# Reshaping a minibinder for a HEPN domain protein

The target is a HEPN domain-containing protein from Chloroflexota, and the sequence used here may be just one domain of it. Its binding site is mostly helical, with a few loop residues, and mixes positively charged arginines with nonpolar and aromatic side chains.

Target sequence: MFDLTIQNAINLELNRAETARSSANEGMARVCARRAAGIAIRALFTAAGEAILDPSAYVLLARLQALESTPAEIKTIAGNLLTRVNPDYTLPSQTDLIAQARILIEWAGKQIKGEHFD

Starting binder, 66 residues: SKKDKKLKKEYEKLIKRLEKAHNKGDKNKVEQIMDKIEDLGIEHPDSSVAAKEMKKYFDLVDLLGI

Co-folded model of the target and the binder:
């Protein structure tokens, strides 16, 4: 589960993606969906104790995809979000990258345990 | 306007740097510049200049296969 500040940042990028799509700007919709996923992945790796030295959403997605422990569905979504070229050439025409980003983000949030005080 | 000219020059600089980094095979620099261009588009959501330059950027990405 993400803290409120991180959740708000994720929601902002998802809203930007939806707005871009409503204006037929699928390029920007892809950019914003990728950024939303990147925020979630950064939070996941930070919660796991990894040092995050300003990697891009692209780098974060690639790292998540490379982990053996990452579920196959999530690896597929990460690969789709890594696509910067027009998805008509690389992805099925029905691929909804905003919806796929939401799936990855929900999964990432479930991997994060709540705060732990000792 | 002055803001439009400055924004267009910034895009032109970044796109030129992107092409150079790609031609050198500098994948890390390519990723850094692409992030900067995409951030710039986010920062100027209502700018017609940004919209035109972002289209050029997306077309270039498709052309280069990056």

All structures here are computer models, and every effect on binding is a prediction drawn from them, not a measurement.

The binder starts out meeting the target with its second and third helices. On the second, E31, D35 and E38 form salt bridges with the target's R84, E38 also pairs with R34, and D39 pairs with R35. The binder's E31 also rests against the target's Y58, M34 against R84, and I42 against R16, M28 and R35. On the third helix, F58 covers the target's G27, M28 and V31, while V61 and D62 meet the target loop running from R84 to N86.

Each step makes one or more substitutions in the best design so far and is compared with that design.

## Step 1: Y57F + V61L

Y57F + V61L is predicted to bind much more weakly. Both sit on the binder's third helix, where Y57 grazes the target's R84 and V61 lies against R84 and V85. One change removes a hydroxyl and the other adds bulk beside the target loop. The variant cannot be placed reliably on the target, and either substitution could be responsible. The starting design stays.

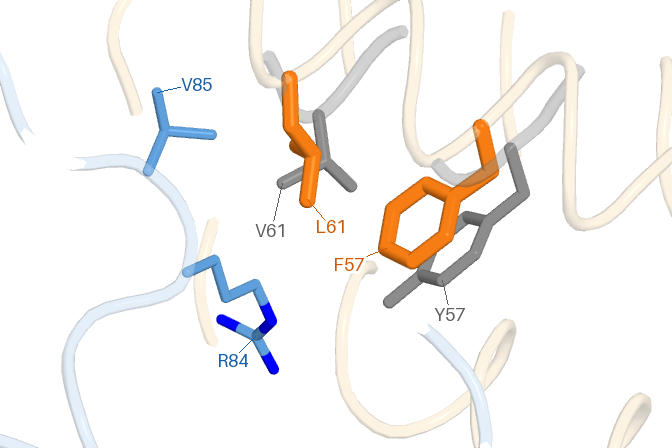
Y57F and V61L near the target's R84 and V85, with old side chains in gray, new ones in orange and target residues in blue. Dashes in these pictures mark polar contacts in a single prediction; only those that persist from model to model count as bonds in the text.

## Step 2: F58I

On its own, F58I is predicted to destabilize the complex severely. The binder's F58 spreads its ring over the target's G27, M28 and V31, and with isoleucine there is no dependable binding mode. Glycine has no side chain, so it leaves a surface that a flat ring can approach closely. A smaller, branched side chain probably covers it poorly, even though it is just as nonpolar.

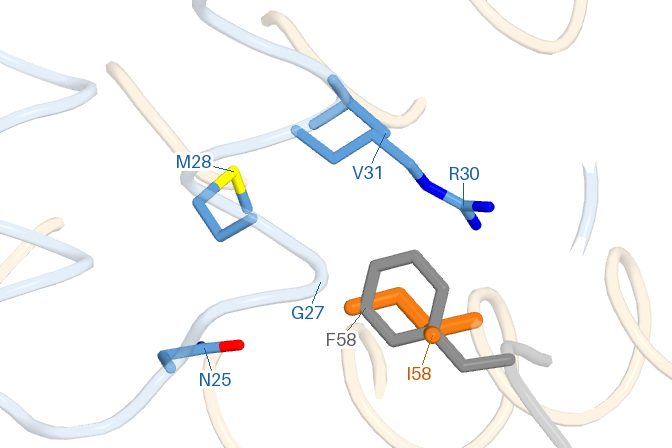
F58I beside the target's G27, M28 and V31.

## Step 3: D35S + I42W + V61Y

Together, D35S + I42W + V61Y are predicted to weaken binding sharply, and the models settle on no clear arrangement. Serine removes the charge that paired with the target's R84. Tryptophan puts a large ring where isoleucine fitted against the target's R16, M28 and R35, and tyrosine adds another by R84 and V85. Lost attraction and crowding are both plausible, but cannot be separated here.

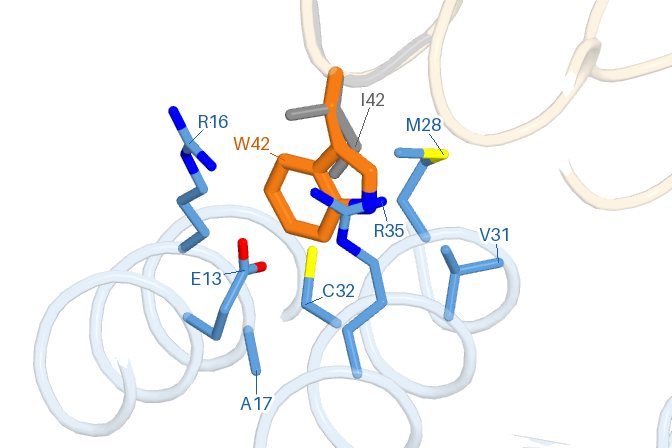
I42W laid onto the earlier design's pose, among the target's R16, M28 and R35.

## Step 4: F58R

With F58R, the binder is predicted to bind far more weakly, and its position becomes uncertain. Arginine trades the ring over the target's G27, M28 and V31 for a flexible, positive side chain, close to the target's own R30. Since isoleucine also fares badly, the likely requirement is a broad nonpolar face. F58 is kept.

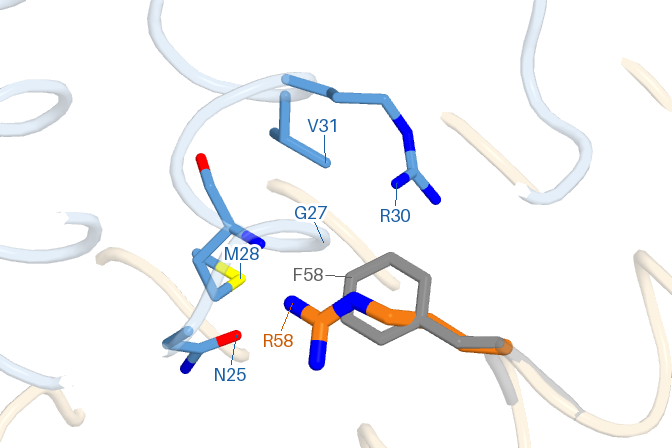
F58R laid onto the earlier design's pose, near the target's G27, M28, R30 and V31.

## Step 5: D62S

D62S is predicted to weaken binding. The binder's D62 touches the target's V85 and hydrogen bonds to the backbone of N86. Serine is shorter and uncharged, so it may be unable to make that bond, though the variant's placement is too uncertain to confirm this. The aspartate stays.

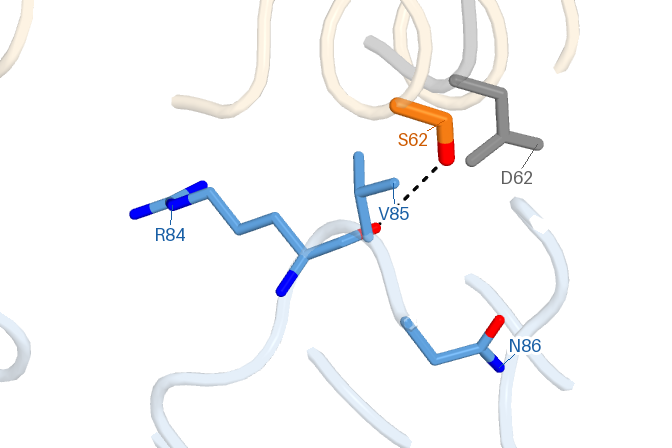
D62S next to the target's R84, V85 and N86.

## Step 6: V61M

The complex is predicted to be less stable with V61M. Valine touches both R84 and V85 of the target, whereas methionine keeps only R84. The hydrogen bond from the binder's D62 to the target's N86 also disappears. The longer side chain seems to disturb the fit along this loop, and the starting design remains the best so far.

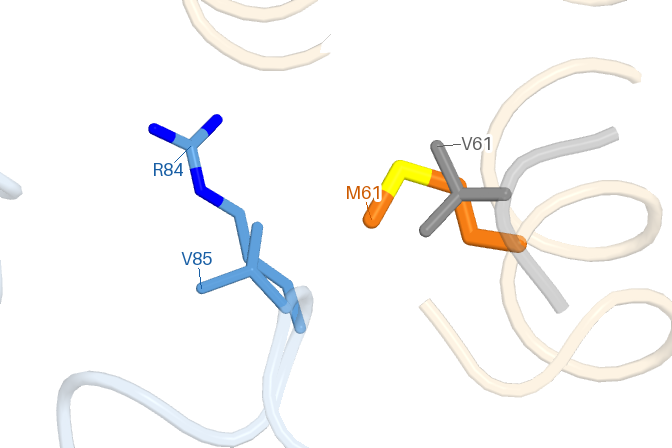
V61M beside the target's R84 and V85.

## Step 7: I33L + I42V + D59K

I33L + I42V + D59K is predicted to bind more tightly and becomes the best design so far. Only position 42 makes steady contact with the target. Valine there keeps the target's R16 and R35 but gives up M28, and the binder's V61 loses its contact with V85. These losses do not explain the gain. Positions 33 and 59 might act through the binder's own fold or charge, but no one substitution can be credited, and all three carry forward.

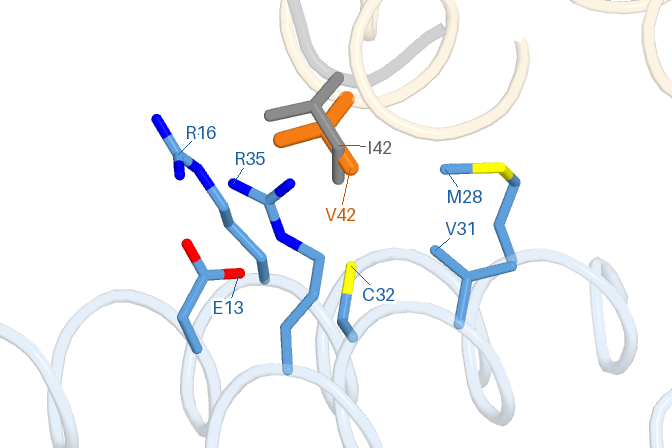
I42V among the target's R16, M28 and R35.

## Step 8: E38K

E38K is predicted to destabilize the complex greatly. From the second helix, the binder's E38 lies against the target's V31 and forms salt bridges with R34 and R84. Lysine reverses the charge between those arginines, probably turning attraction into repulsion, and no reliable binding mode remains.

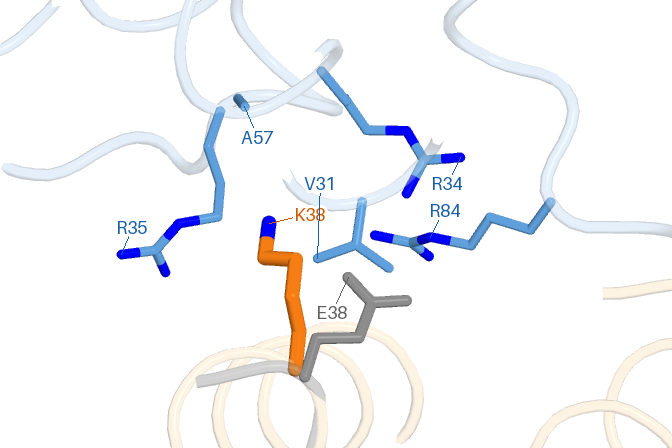
E38K laid onto the earlier design's pose, near the target's V31, R34 and R84.

## Step 9: V42A

V42A is predicted to bind more weakly. Alanine still touches the target's R35 but no longer reaches R16, and the binder's V61 loses R84. New contacts from the binder's E31 and D35 to the target's Y58 apparently do not compensate. Arginine has a nonpolar stem beneath its charged tip, and alanine may be too small to cover the stems here.

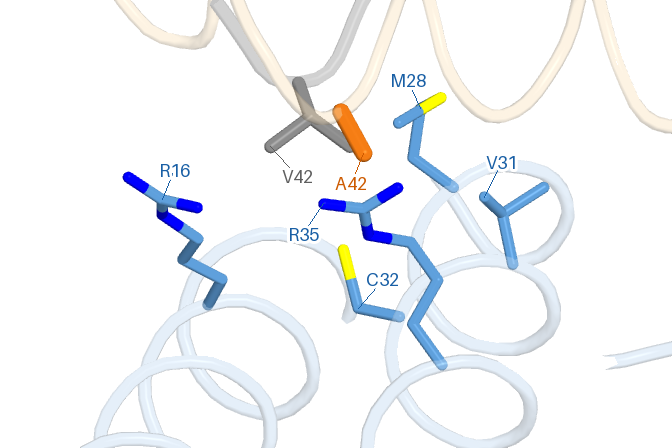
V42A near the target's R16 and R35.

## Step 10: V42P

Putting in V42P is predicted to weaken binding drastically. The binder adopts a different pose, in which position 42 leaves the target's R16 and R35, touches G27, M28 and Y89, and makes a backbone hydrogen bond to N25. Proline lacks the amide hydrogen that a helix relies on, so it may distort the second helix. Valine is retained.

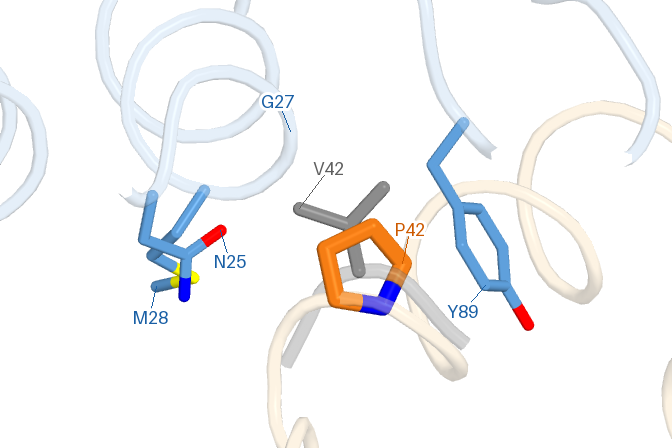
V42P with the old binder laid onto the new pose, near the target's N25, G27, M28 and Y89.

## Step 11: E38N

E38N is also predicted to bind much more weakly, with no trustworthy placement on the target. Asparagine is polar but neutral and shorter than glutamate, so it cannot form the salt bridges to the target's R34 and R84. Read alongside E38K, this suggests that avoiding repulsion is not enough: the site seems to need glutamate's charge, its reach, or both.

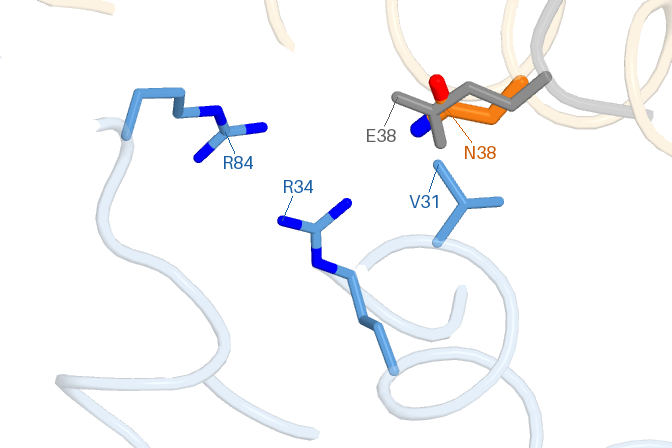
E38N beside the target's V31, R34 and R84.

## Step 12: P45L + L63Y

P45L + L63Y is predicted to stabilize the complex, and both substitutions carry forward. In the loop after the binder's second helix, P45 has no steady target contact, while leucine reaches the target's R16 and M28. Position 63, on the third helix, has no lasting contact either before or after. The added nonpolar contact at 45 is an appealing explanation, but the two changes are not tested apart.

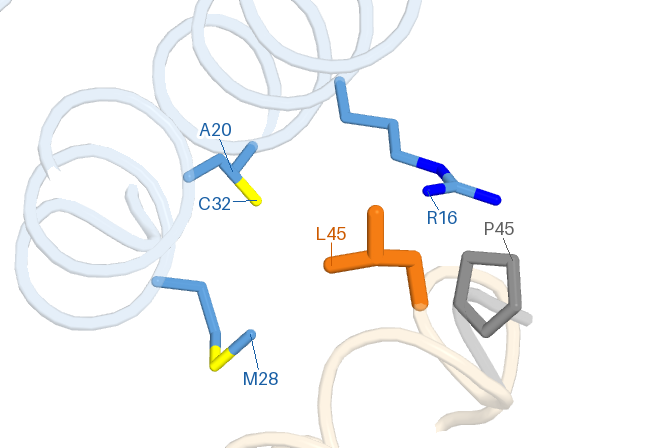
P45L near the target's R16 and M28.

## Step 13: E31W

E31W is predicted to strengthen binding substantially, giving a new best design so far. By this point the binder's E31 only brushes the target's Y58. Tryptophan lies against Y58, V59 and A62, an aromatic and nonpolar patch well suited to its large ring system.

The neighbors adjust too. The binder's M34 moves from the target's R84 to Y58, E38 gains Y58 while losing its R84 salt bridge, D35 meets S56, and L45 loses M28. Burying the patch around the target's Y58 appears to be worth more than the contacts given up.

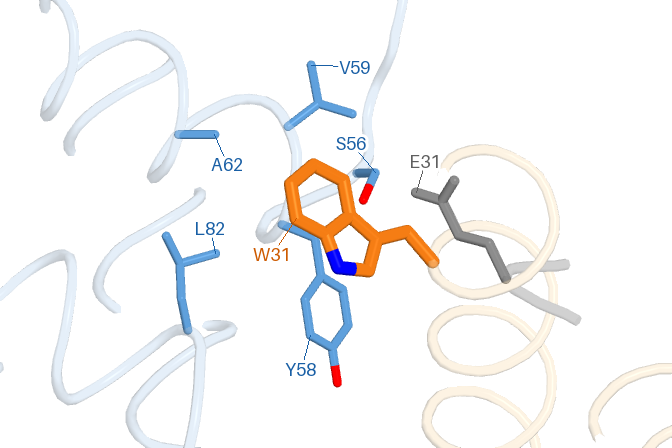
E31W against the target's Y58, V59 and A62.

## Step 14: G41S + V42L

The pair G41S + V42L is predicted to bind more weakly. At the binder's position 41, serine firms up glycine's faint contact with the target's M28. Leucine at 42 also reaches M28 and keeps R35, but loses R16. The binder's D35 adds a hydrogen bond to the target's S56 and a contact with Y58. Losing R16 echoes V42A and may matter, though the serine could also be responsible. Neither change is kept.

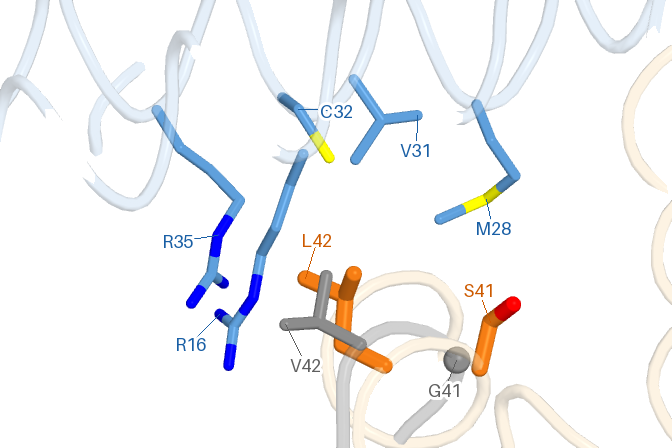
G41S and V42L near the target's R16, M28 and R35.

## Step 15: D35E + E38S

D35E + E38S is predicted to destabilize the complex markedly, leaving its arrangement unresolved. The binder's D35 had rested against the target's S56, and E38 had touched V31, paired with R34 and hydrogen bonded to Y58. Serine is probably too short for that role, and a longer acid one helical turn away does not rescue the design. The separate effect of D35E is unknown.

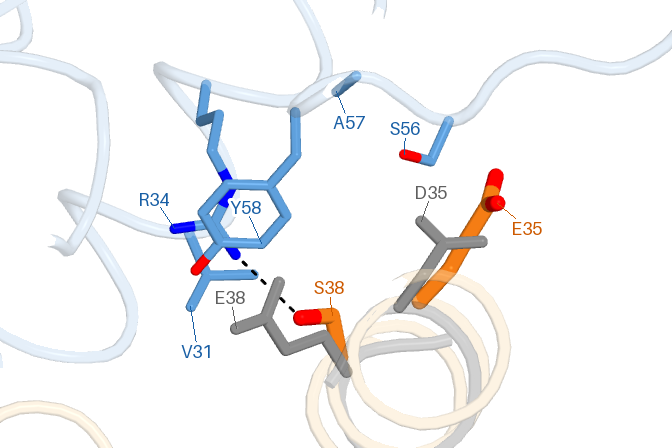
D35E and E38S near the target's V31, R34, S56 and Y58.

## Step 16: E38D + L45H + Y57L

For E38D + L45H + Y57L, binding is predicted to be far weaker, and no convincing pose emerges. Aspartate keeps the charge but has less reach toward the target's R34 and Y58. Histidine replaces the leucine against the target's R16, and leucine replaces a tyrosine that only skims the target's Y58. The result hints that length matters at 38, but the other changes prevent a firm conclusion.

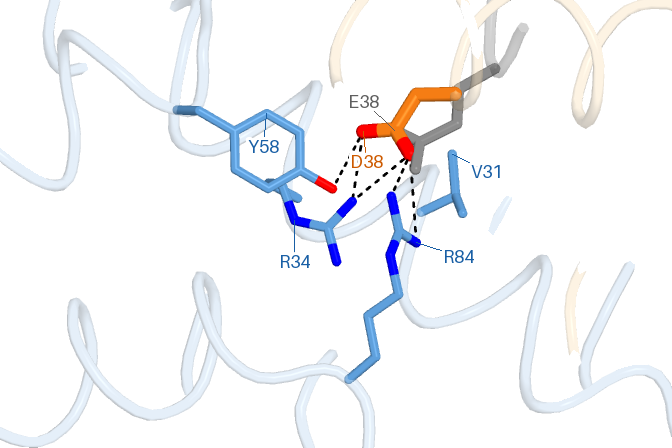
E38D near the target's V31, R34 and Y58.

## Step 17: E38Y + V42Y + V61Q

E38Y + V42Y + V61Q is predicted to weaken binding greatly. The pose shifts and the new residues make only glancing contacts: Y38 with the target's R35, Y42 with L12 and R16, and Q61, where valine had no steady partner, with R34. The salt bridge from position 38 is gone, the binder's W31 loses the target's V59 and A62, and M34 loses Y58. The bulky rings may push the second helix out of place.

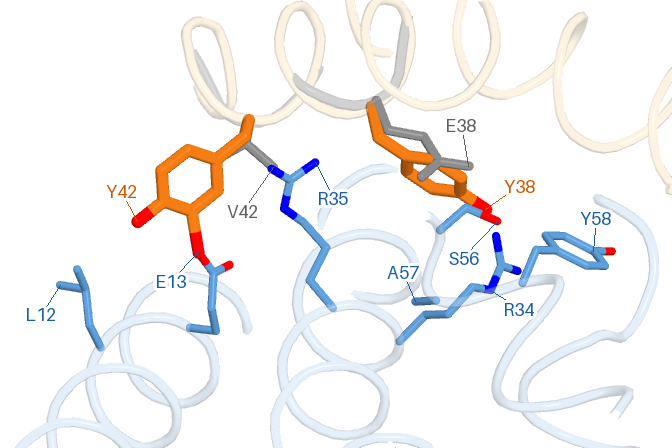
E38Y and V42Y with the old binder laid onto the new pose, near the target's L12, R34, R35 and Y58.

## Step 18: G41N + V61L + I66W

With G41N + V61L + I66W, the design is predicted to bind much more weakly and cannot be positioned with confidence. The binder's G41 lightly touches the target's M28, so asparagine may crowd that spot. Neither V61 nor the terminal I66 has a steady target contact beforehand, and the contacts do not reveal the cause. The design from step 13 stands.

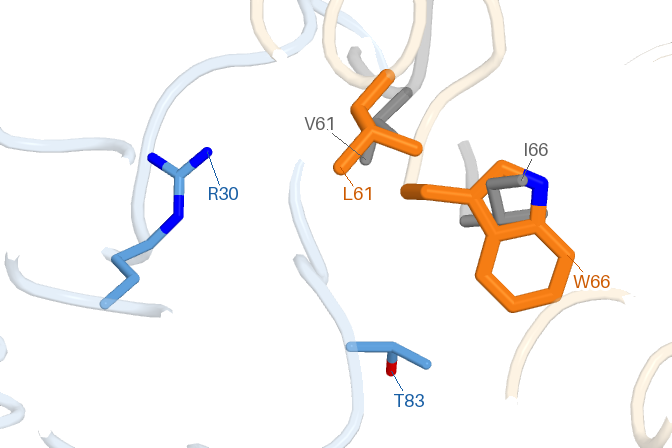
V61L and I66W with the target's R30 and T83.

## The overall best design

The best design is the one from step 13, carrying E31W + I33L + I42V + P45L + D59K + L63Y. It is predicted to bind much more tightly than the starting binder, and its interface is modelled with confidence.

Final sequence: SKKDKKLKKEYEKLIKRLEKAHNKGDKNKVWQLMDKIEDLGVEHLDSSVAAKEMKKYFKLVDYLGI

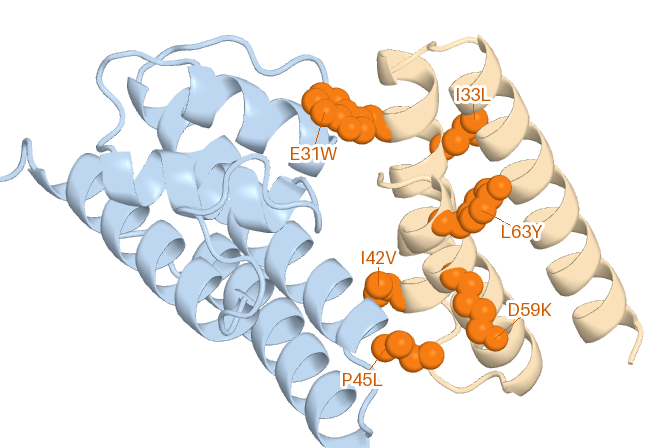
The final complex, with the target in pale blue, the binder in pale orange and side chains that differ from the start as orange spheres.

## What this target wants from a binder

The predictions favor aromatic side chains on two nonpolar patches: tryptophan at binder position 31 against the target's Y58, V59 and A62, and phenylalanine at 58 over the target's G27, M28 and V31. Between them, they favor glutamate at 38, which pairs with the target's R34 and hydrogen bonds to Y58. The binder's M34, D35 and D39 support this core by meeting the target's Y58, S56 and R35, respectively.

Near the target's R16, the favored design has modest nonpolar residues, valine at 42 and leucine at 45, although each arrives alongside other substitutions.

The predictions argue against replacing E38 or F58, putting alanine or proline at 42, and shortening D62 to serine. Every variant with a larger residue at 41 or 61 is also predicted to bind more weakly, though only V61M is tested alone. Extra bulk is favored most clearly where the target offers an uncovered nonpolar patch to receive it.